This page covers a nanobody (VHH) built to grip a small DNA-binding protein from Microbacteriaceae. The site is chemically mixed. A strand running through Ala43, Leu44, Arg45 and Leu46 offers backbone groups for hydrogen bonding, with a positive charge at Arg45. Beside it lie greasy or aromatic surfaces at Phe14, Pro42, Leu44 and Trp60. The helices add negative charge at Glu55 and Glu63. A binder therefore has to satisfy a strand edge, cover nonpolar patches and answer charges of both signs, all with three loops.

Target: MTTAILDAVQVSPFLTEAQAASRLGVVPKTLRNWRSARTGPPALRLGRSVRYHIEGLDGWALEQTAA

Starting nanobody: QVQLVESGGGLVQAGDSLRLSCAASGRTFSIVVMAWFRQAPGKEREFVAAIIGILGPTYYADSVRGRFTISKDNAKNTVNLRMNSLKSEDTAIYYCAAARYWDESDPESISPDNYWGQGTQVTVSS

This is the structural model for those sequences.
């Protein structure tokens, strides 16, 4: 395995709003509503974009099932 | 709920190094941003450094860039701040914070639902 192969497989841990919504099984508007209400999975503003870090997204989902 | 406990503060001389630690416990699964802030007497709290996830990226205030290093120990759920070349203006109470929302362009504006430690005093003498 070369570094180039690892780079091609390597994915960003920062998901777009659409990717995060798909991962949770919701529509993107649900994420926007949760952000407005200061609830839901952790969100980051990176540059001009909202992103969801996969560790935080999955961690939040786990916390919902534990409740 | 998340509890944050800072340690490692103390009295040091200018030019010395010091390592602060912050241990997080409780419902930490959704916590992705860990940060250090500091507050000198009579001043507003200011951002020092932040780390996103276990591997970064990392962010630093200009006043500490190149001297301080933030890192996270994924095995112990602990964030560390290595402070080198300390100056008298670094004297402050250092607070650990955990955040569910963070804006890269405005690091001082941490979410109102953040968690804070009680702080650890760092004093840098002459």
């Amino acid at each position: 395995m070369t570094t180039a192969i690892l780079d091609a497989v390597q994915v960003s841990p920062f998901l777009t709003e659409a990717q995060a919504a798909s991962r949770l099984g919701v529509v993107p508007k649900t994420l926007r509503n949760w952000r407005s209400a200061r609830t839901g999975p952790p969100a980051l503003r990176l540059g001009r974009s909202v992103r969801y870090h996969i560790e935080g997204l999955d961690g939040w989902a786990l916390e919902q099932t534990a409740a | 709920q998340v509890q944050l406990v800072e340690s490692g503060g103390g009295l040091v001389q200018a030019g010395d190094s010091l390592r602060l630690s912050c241990a997080a416990s409780g419902r930490t699964f959704s916590i992705v941003v860990m940060a250090w802030f500091r507050q000198a007497p009579g001043k507003e709290r200011e951002f020092v450094a932040a780390i996103i996830g276990i591997l970064g990226p990392t962010y630093y205030a200009d006043s500490v860039r190149g001297r301080f290093t933030i890192s996270k120990d994924n095995a112990k759920n602990t964030v560390n701040l290595r402070m080198n070349s300390l100056k008298s203006e670094d004297t402050a109470i250092y607070y650990c914070a955990a955040a569910r929302y963070w804006d890269e362009s405005d690091p001082e504006s941490i979410s109102p639902d953040n968690y804070w430690g009680q702080g650890t005093q760092v004093t840098v003498s002459s």

Residues are numbered sequentially along each chain, not by an antibody scheme. In the starting model, CDR3 (Arg100 to Glu104) ran along the target strand, CDR1 (Arg27 to Val32) sat near Glu63 and Pro42, and CDR2 (Ile52 to Pro57) reached Phe14, Leu44, His53 and Glu55.

The structures are computed, and so is every effect on binding, judged from how a structure prediction model rated the interface; nothing here was measured. Whether any of these designs really binds is unknown. Each trial changed the reference, meaning the best design at that point, and a variant replaced it only if predicted to be better.

## Trial 1: V32L/Y59R

Val32, in CDR1, packed on the target's Pro42 and His53. Tyr59, at the end of CDR2, only grazed Leu46. The first substitution lengthened a greasy side chain; the second replaced an aromatic ring with a positive charge.

Think of V32L/Y59R as a predicted downgrade to binding, so the reference stayed as it was. The model gave no trustworthy placement for the variant, and new contacts could not be read. One possible reason is that a charged Arg59 had little to offer the nonpolar Leu46, but the two changes were not separated.

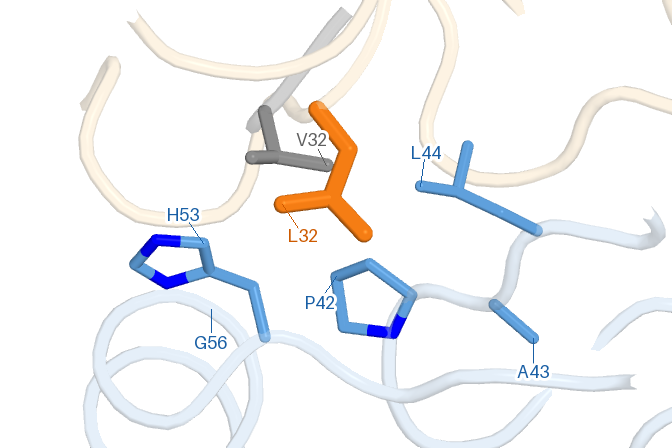
Close-up of V32L, with the old side chain gray, the new one orange and the target's residues, including Pro42, Leu44 and His53, blue. The close-ups each come from a single predicted structure, whose polar contacts are dashed; only those that persist from model to model count as bonds in the text.

## Trial 2: P57Y/D103Y

Pro57, in CDR2, packed on the target's Phe14. Asp103, in CDR3, lay against Arg45. Both became tyrosine, a large aromatic residue with no charge at neutral pH.

When P57Y/D103Y was modeled, the complex with the target was predicted to be destabilized, and the reference was kept. Neither tyrosine had a reliably placed set of contacts. Losing the negative charge opposite Arg45 may have contributed, though the pair cannot show which substitution mattered.

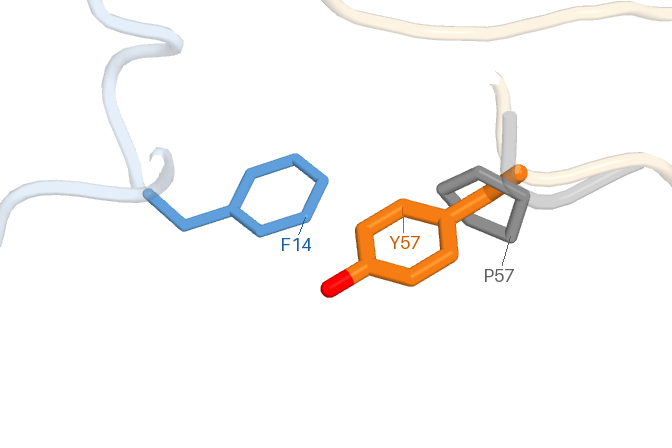
Close-up of P57Y, laid onto the earlier design's pose, beside the target's Phe14.

## Trial 3: F29Y/Y101Q

Phe29, in CDR1, packed on the target's Gly59, Leu62 and Glu63, and its backbone hydrogen-bonded to Glu63. Tyr101, in CDR3, packed on Ala43 and hydrogen-bonded to Arg45. F29Y added a hydroxyl to the ring; Y101Q removed a ring altogether.

Given F29Y/Y101Q, the variant was expected to fall short of the reference in binding the target, and was not carried forward. Its pose was too uncertain to list new contacts. Gln101 is more polar than tyrosine, which may have suited the surface at Ala43 poorly.

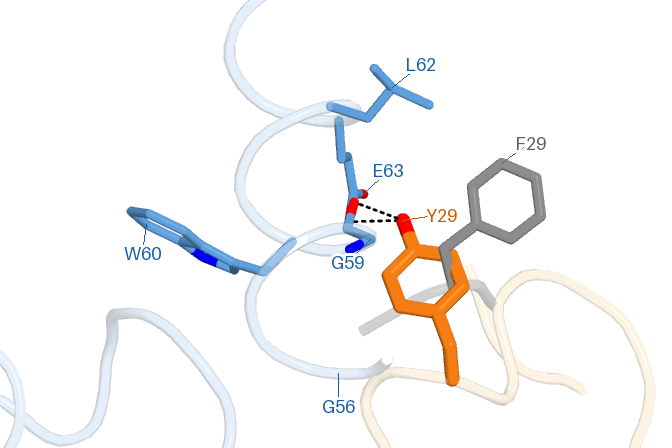
Close-up of F29Y near the target's Gly59, Trp60, Leu62 and Glu63.

## Trial 4: S30L/Y101H

Ser30, in CDR1, packed on the target's Pro42 and Trp60 and hydrogen-bonded to Glu63, including through its own backbone. Tyr101 still had its packing on Ala43 and its hydrogen bond to Arg45. Here a small polar residue became greasy, and a phenol ring became the more polar imidazole of histidine.

On this prediction, S30L/Y101H would make binding weaker, and the reference was unchanged. Again the model did not settle on a dependable interface. Leucine's side chain cannot hydrogen-bond to Glu63 as serine's can, a plausible cost in this pose.

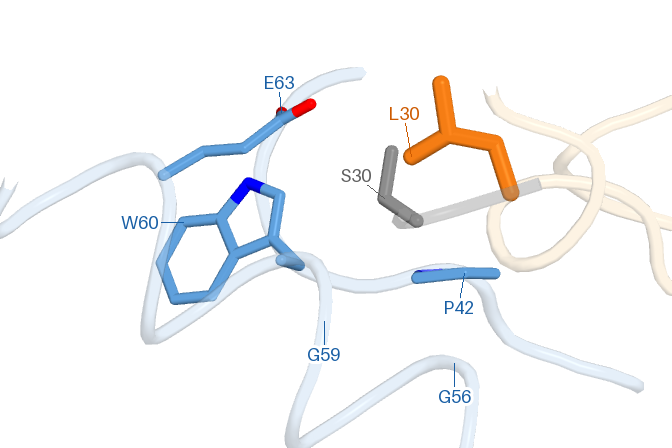
Close-up of S30L near the target's Pro42, Trp60 and Glu63.

## Trial 5: G53L/Y101F

Gly53, at the tip of CDR2, just touched the target's His53 and Glu55. Tyr101 packed on Ala43 and hydrogen-bonded to Arg45. G53L added a greasy side chain where there had been none, while Y101F kept the ring and dropped only the hydroxyl.

In simulations of the complex with the target, the G53L/Y101F variant was predicted to bind far more favorably than the reference. Both substitutions were carried forward into a new reference.

The pose shifted. Phe101 packed on Arg38, Thr39 and Ala43, while Leu53 made no lasting contact. Elsewhere, Arg27 formed a salt bridge with Glu63, Phe29 packed on Gly56 and Val32 on Leu44; Ser30 lost its packing on Pro42 and Trp60 and its backbone hydrogen bond to Glu63. A fully nonpolar ring may suit the surface around Ala43 better than tyrosine, but the shift and the paired change leave the credit shared.

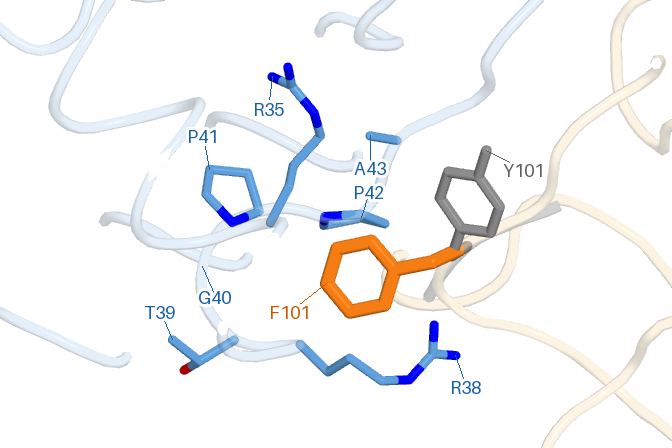
Close-up of Y101F near the target's Arg38, Thr39 and Ala43.

## Trial 6: L55Y/D103E

In the new reference, Leu55 of CDR2 packed on the target's Phe14, and Asp103 of CDR3 both packed on Arg45 and formed a salt bridge with it. L55Y brought in a larger, partly polar ring; D103E kept the negative charge on a longer side chain.

Think of L55Y/D103E as a large predicted downgrade to binding; neither substitution was kept. Tyr55 still packed on Phe14, and Glu103 still packed on Arg45, but the salt bridge was gone. Since Glu103 retained its charge, the added size at one or both positions is a more likely problem than charge itself.

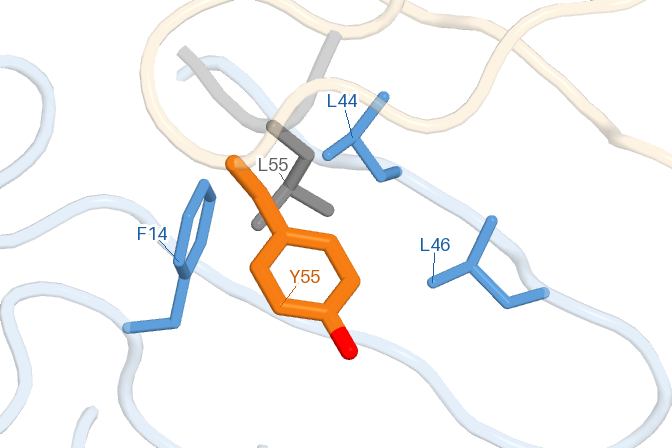
Close-up of L55Y near the target's Phe14, Leu44 and Leu46.

## Trial 7: R27N/I54S

Arg27, in CDR1, packed on the target's Glu63 and formed a salt bridge with it. Ile54, in CDR2, packed on Phe14 and His53. R27N removed a positive charge, and I54S cut a greasy side chain down to a small polar one.

When R27N/I54S was modeled, the complex with the target was predicted to be destabilized, so the reference stood. Asn27 kept a hydrogen bond to Glu63, Ser54 touched Phe14 but no longer His53, and Phe29 lost its packing on Gly56. Neutral asparagine cannot form a salt bridge with Glu63, which may explain part of the loss.

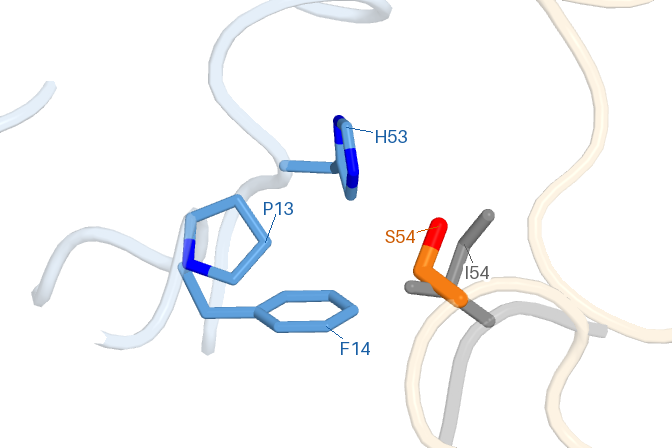
Close-up of I54S near the target's Phe14 and His53.

## Trial 8: I54R/W102F

Ile54 packed on the target's Phe14 and His53. Trp102, in CDR3, packed on Leu44 while its backbone hydrogen-bonded with the backbone of Ala43 and Arg45. I54R put a long, positively charged side chain in CDR2; W102F exchanged a large aromatic residue for a smaller one.

Given I54R/W102F, the variant was expected to surpass the reference in binding the target. Both substitutions were carried forward.

Arg54 kept the packing on Phe14 and His53 and added a salt bridge with Glu55. Phe102 kept all of Trp102's listed contacts, although Asp103 lost its salt bridge with Arg45. The opposite charges of Arg54 and Glu55 offer a likely reason for the gain, but W102F was never tested alone.

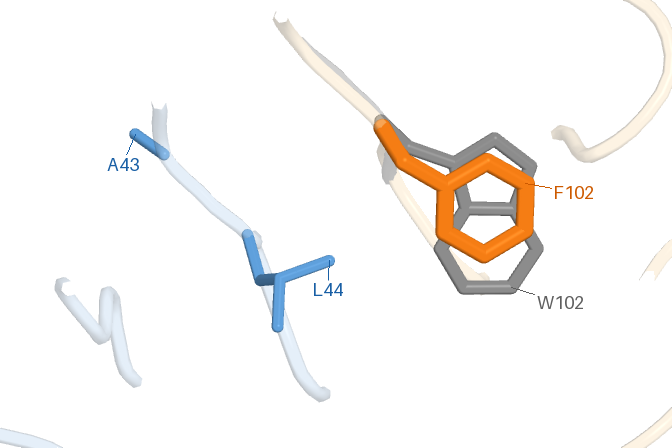
Close-up of W102F near the target's Ala43 and Leu44.

## Trial 9: R27K/F29I

Arg27 packed on the target's Glu63 and held a salt bridge with it, while Phe29 packed on Gly59 and Glu63. R27K kept the positive charge; F29I replaced an aromatic side chain with a branched aliphatic one.

On this prediction, R27K/F29I would make binding weaker, and the reference remained in place. Lys27 preserved the salt bridge but not the packing. Ile29 packed on Glu55 instead of Gly59 and Glu63. The loss of the flat phenylalanine ring is a reasonable suspect, since the charge at position 27 survived.

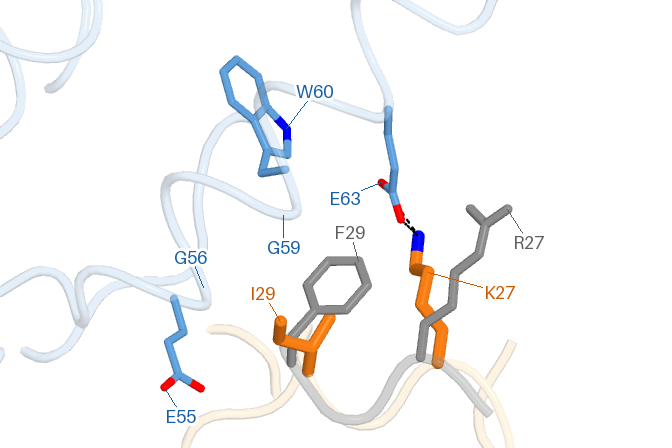
Close-up of F29I and R27K near the target's Glu55, Gly59 and Glu63.

## Trial 10: F29S/R54S

Phe29 packed on the target's Gly59 and Glu63. Arg54 packed on Phe14 and His53 and formed a salt bridge with Glu55. Both became serine, which is small, polar and uncharged.

In simulations of the complex with the target, the F29S/R54S variant was predicted to bind far less favorably than the reference, which was retained. Ser29 made only glancing contact with Pro42, Gly56 and Gly59. Ser54 still packed on Phe14 and His53 but had no salt bridge. Serine probably could not replace either the aromatic surface or the charge, and the two losses came together.

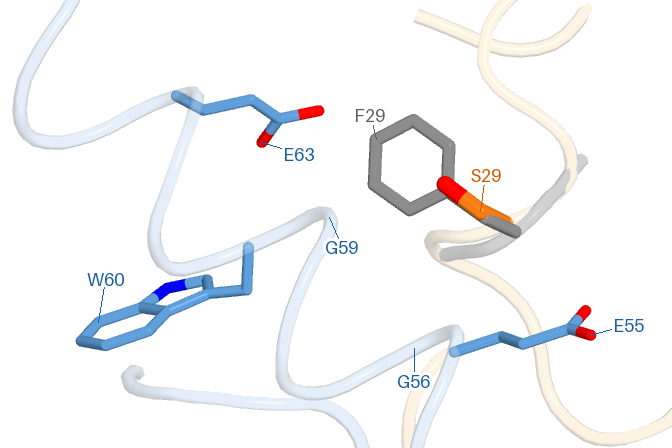
Close-up of F29S near the target's Gly56, Gly59 and Glu63.

## Trial 11: E108G/I110T

Glu108 and Ile110 sat farther along CDR3, beyond the stretch that paired with the target strand. Neither had a lasting contact with the target. E108G removed a charged side chain, and I110T replaced a greasy residue with a smaller polar one.

Think of E108G/I110T as a predicted upgrade to binding; both substitutions joined the reference. Gly108 and Thr110 made no lasting target contact either, so the contacts do not explain the gain. An indirect effect on the loop is possible, but nothing here demonstrates it.

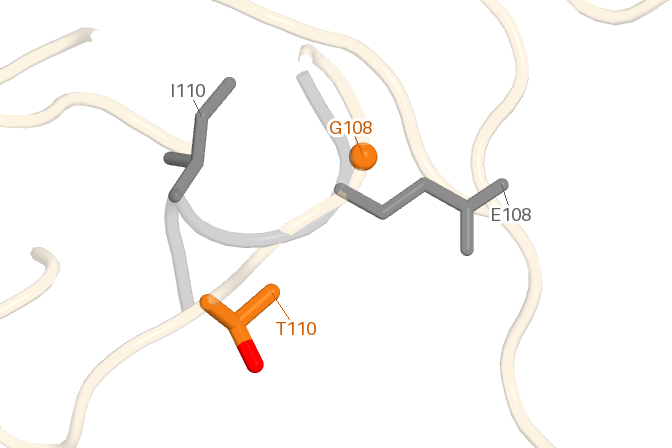
Close-up of E108G and I110T, with no target residue near enough to be drawn.

## Trial 12: S30L/S105D

In this reference, Ser30 merely brushed the target's Pro42, and Ser105 of CDR3 had no lasting contact. S30L added greasy surface to CDR1, while S105D added a negative charge to CDR3.

When S30L/S105D was modeled, the complex with the target was predicted to be essentially unaffected, and the reference was left alone. Leu30 packed on Trp60 and Asp105 grazed Gly47, but Arg27 lost its packing on Glu63. The new nonpolar contact may have been offset by that loss.

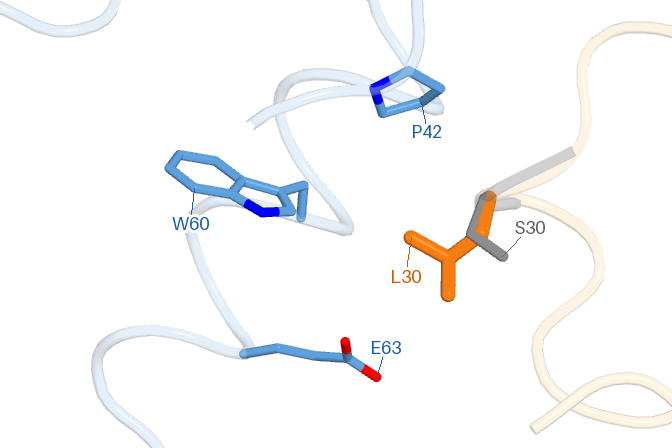
Close-up of S30L near the target's Pro42, Trp60 and Glu63.

## Trial 13: S30L/P57I

Ser30 had the same slight contact with the target's Pro42. Pro57, in CDR2, no longer touched the target steadily, unlike in the starting pose. Both substitutions introduced flexible aliphatic side chains.

Given S30L/P57I, the variant was expected to roughly equal the reference in binding the target, and it was not adopted. Leu30 skimmed Pro42 and Glu63, while Ile57 found no steady partner. Arg54 gained a hydrogen bond to His53 but lost its packing on Glu55, a trade that may account for the near-level result.

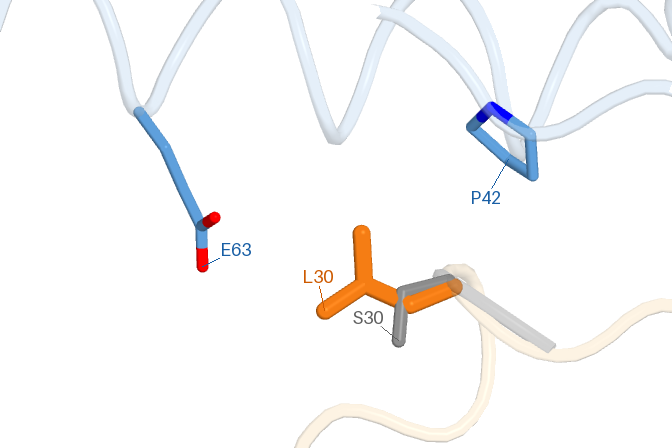
Close-up of S30L near the target's Pro42 and Glu63.

## Trial 14: S30L/A99L

Ser30 lightly touched the target's Pro42. Ala99, at the start of CDR3, did not contact the target steadily. S30L was paired this time with a much bulkier residue at position 99.

On this prediction, S30L/A99L would make binding weaker, so neither change was retained. Leu30 still only skimmed Pro42, and Leu99 made no steady contact. The listed contacts do not explain the drop. Because S30L came out about level in two other pairings on this same reference, the bulk of Leu99 is the likelier cause, though it was not isolated.

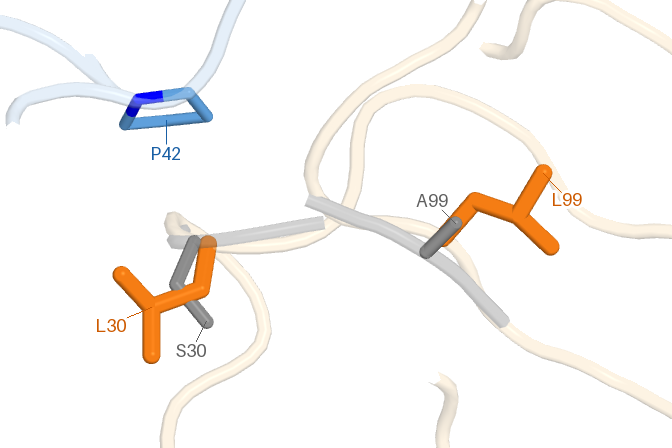
Close-up of S30L and A99L, with the target's Pro42.

## Trial 15: S30L/P112A

Ser30 touched the target's Pro42 slightly, and Pro112, late in CDR3, had no steady target contact. P112A replaced a rigid proline with a small, less constrained residue.

In simulations of the complex with the target, the S30L/P112A variant was predicted to bind about as favorably as the reference, which was kept. Leu30 made slight contact with Pro42 and Trp60; Ala112 made none that lasted. With so little contact changed, a near-level prediction is unsurprising.

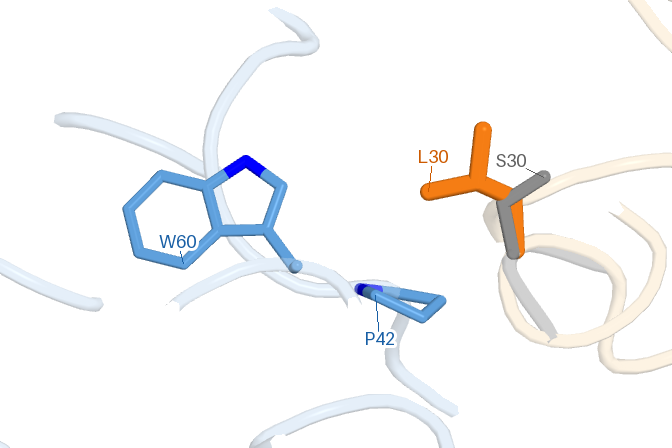
Close-up of S30L near the target's Pro42 and Trp60.

## Trial 16: S30Y/E104M

Ser30 barely met the target's Pro42. Glu104, in CDR3, was far more engaged: its backbone hydrogen-bonded with the backbone of Arg45, and its side chain packed on Leu46 and hydrogen-bonded to the backbone of Gly47. S30Y added an aromatic ring, and E104M replaced a charged side chain with a nonpolar one.

Think of S30Y/E104M as a large predicted downgrade to binding; the reference did not change. Tyr30 packed on Trp60. Met104 packed on Ile5 and Leu46 and kept the backbone pairing with Arg45, but lost the hydrogen bond to Gly47. That lost bond is a likely cost, since methionine cannot stand in for glutamate there.

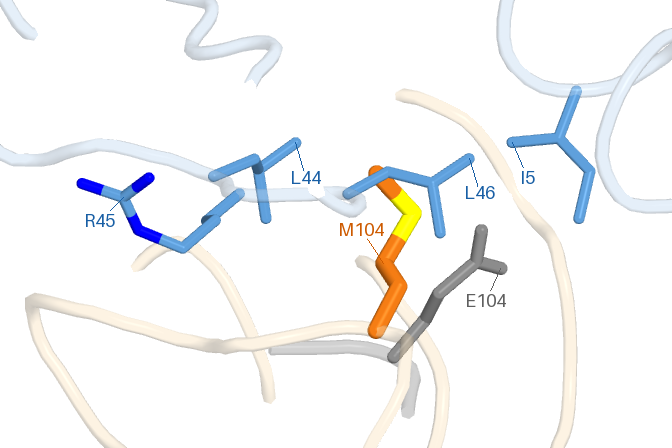
Close-up of E104M near the target's Ile5, Arg45 and Leu46, with the old binder laid onto the new pose.

## Trial 17: V32L/E104N

Val32 packed on the target's Pro42 and Leu44. Glu104 had its backbone pairing with Arg45, its packing on Leu46 and its side-chain hydrogen bond to the backbone of Gly47. V32L lengthened a greasy side chain; E104N gave a shorter, uncharged one.

When V32L/E104N was modeled, the complex with the target was predicted to be strongly destabilized, and the reference was retained. The pose shifted: Leu32 kept Pro42 but lost Leu44, and Asn104 only grazed Arg38 and Thr39. The shorter Asn104 did not maintain the glutamate's contacts, although V32L may also have contributed.

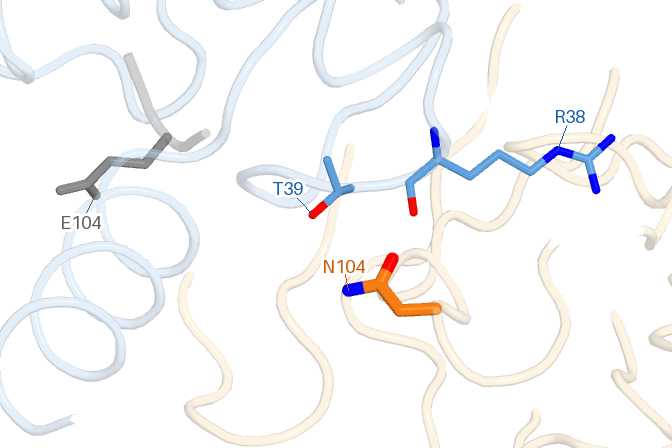
Close-up of E104N near the target's Arg38 and Thr39, with the old binder laid onto the new pose.

## The overall best

The best design was the reference set in trial 11. It carried G53L, I54R, Y101F, W102F, E108G and I110T, and was predicted to bind far better than the starting nanobody.

Best nanobody: QVQLVESGGGLVQAGDSLRLSCAASGRTFSIVVMAWFRQAPGKEREFVAAIILRLGPTYYADSVRGRFTISKDNAKNTVNLRMNSLKSEDTAIYYCAAARFFDESDPGSTSPDNYWGQGTQVTVSS

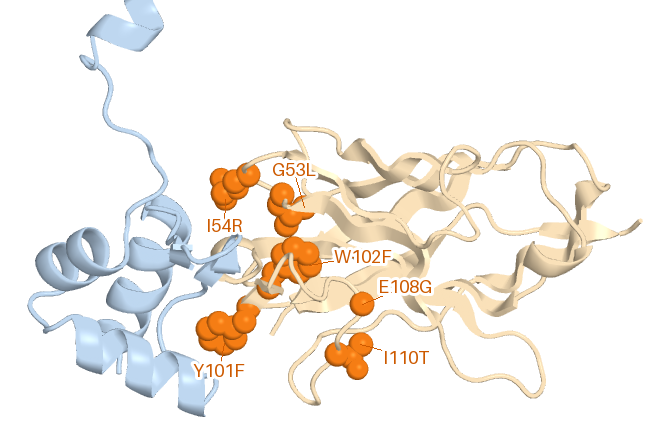
The whole final complex, with the target pale blue, the binder pale orange and the side chains that differ from the start shown as orange spheres.

## What this target wants from a binder

The predictions favor a CDR3 that lies along the target strand. In the final model, the backbones of binder residues Arg100, Phe102 and Glu104 pair with Ala43 and Arg45. Glu104 deserves the most caution: methionine and asparagine both came with large predicted losses, each beside a second change. A side chain that can reach the backbone of Gly47 and pack on Leu46 seems to be needed. At position 101, phenylalanine was part of the largest gain, while the more polar glutamine and histidine appeared in weaker variants. Position 102 tolerated phenylalanine in an improved pair. Asp103 is best left alone, as tyrosine and glutamate both came with losses.

In CDR1, the predictions favor a positive charge facing Glu63 and an aromatic ring at position 29. Arginine at 27 outlasted asparagine and lysine, and phenylalanine at 29 outlasted tyrosine, isoleucine and serine, always in paired tests. Val32 is a sensible residue to keep, since leucine appeared only in weaker pairs. Position 30 looks permissive in the later pose, where leucine was often neutral.

In CDR2, arginine at 54 suits Glu55, and Leu55 suits Phe14. What to avoid, on these predictions, is small polar residues at 29 or 54, loss of the glutamate at 104, and added bulk at 99. The gain from E108G/I110T is a reminder that residues away from the interface may matter too, for reasons the contacts do not reveal.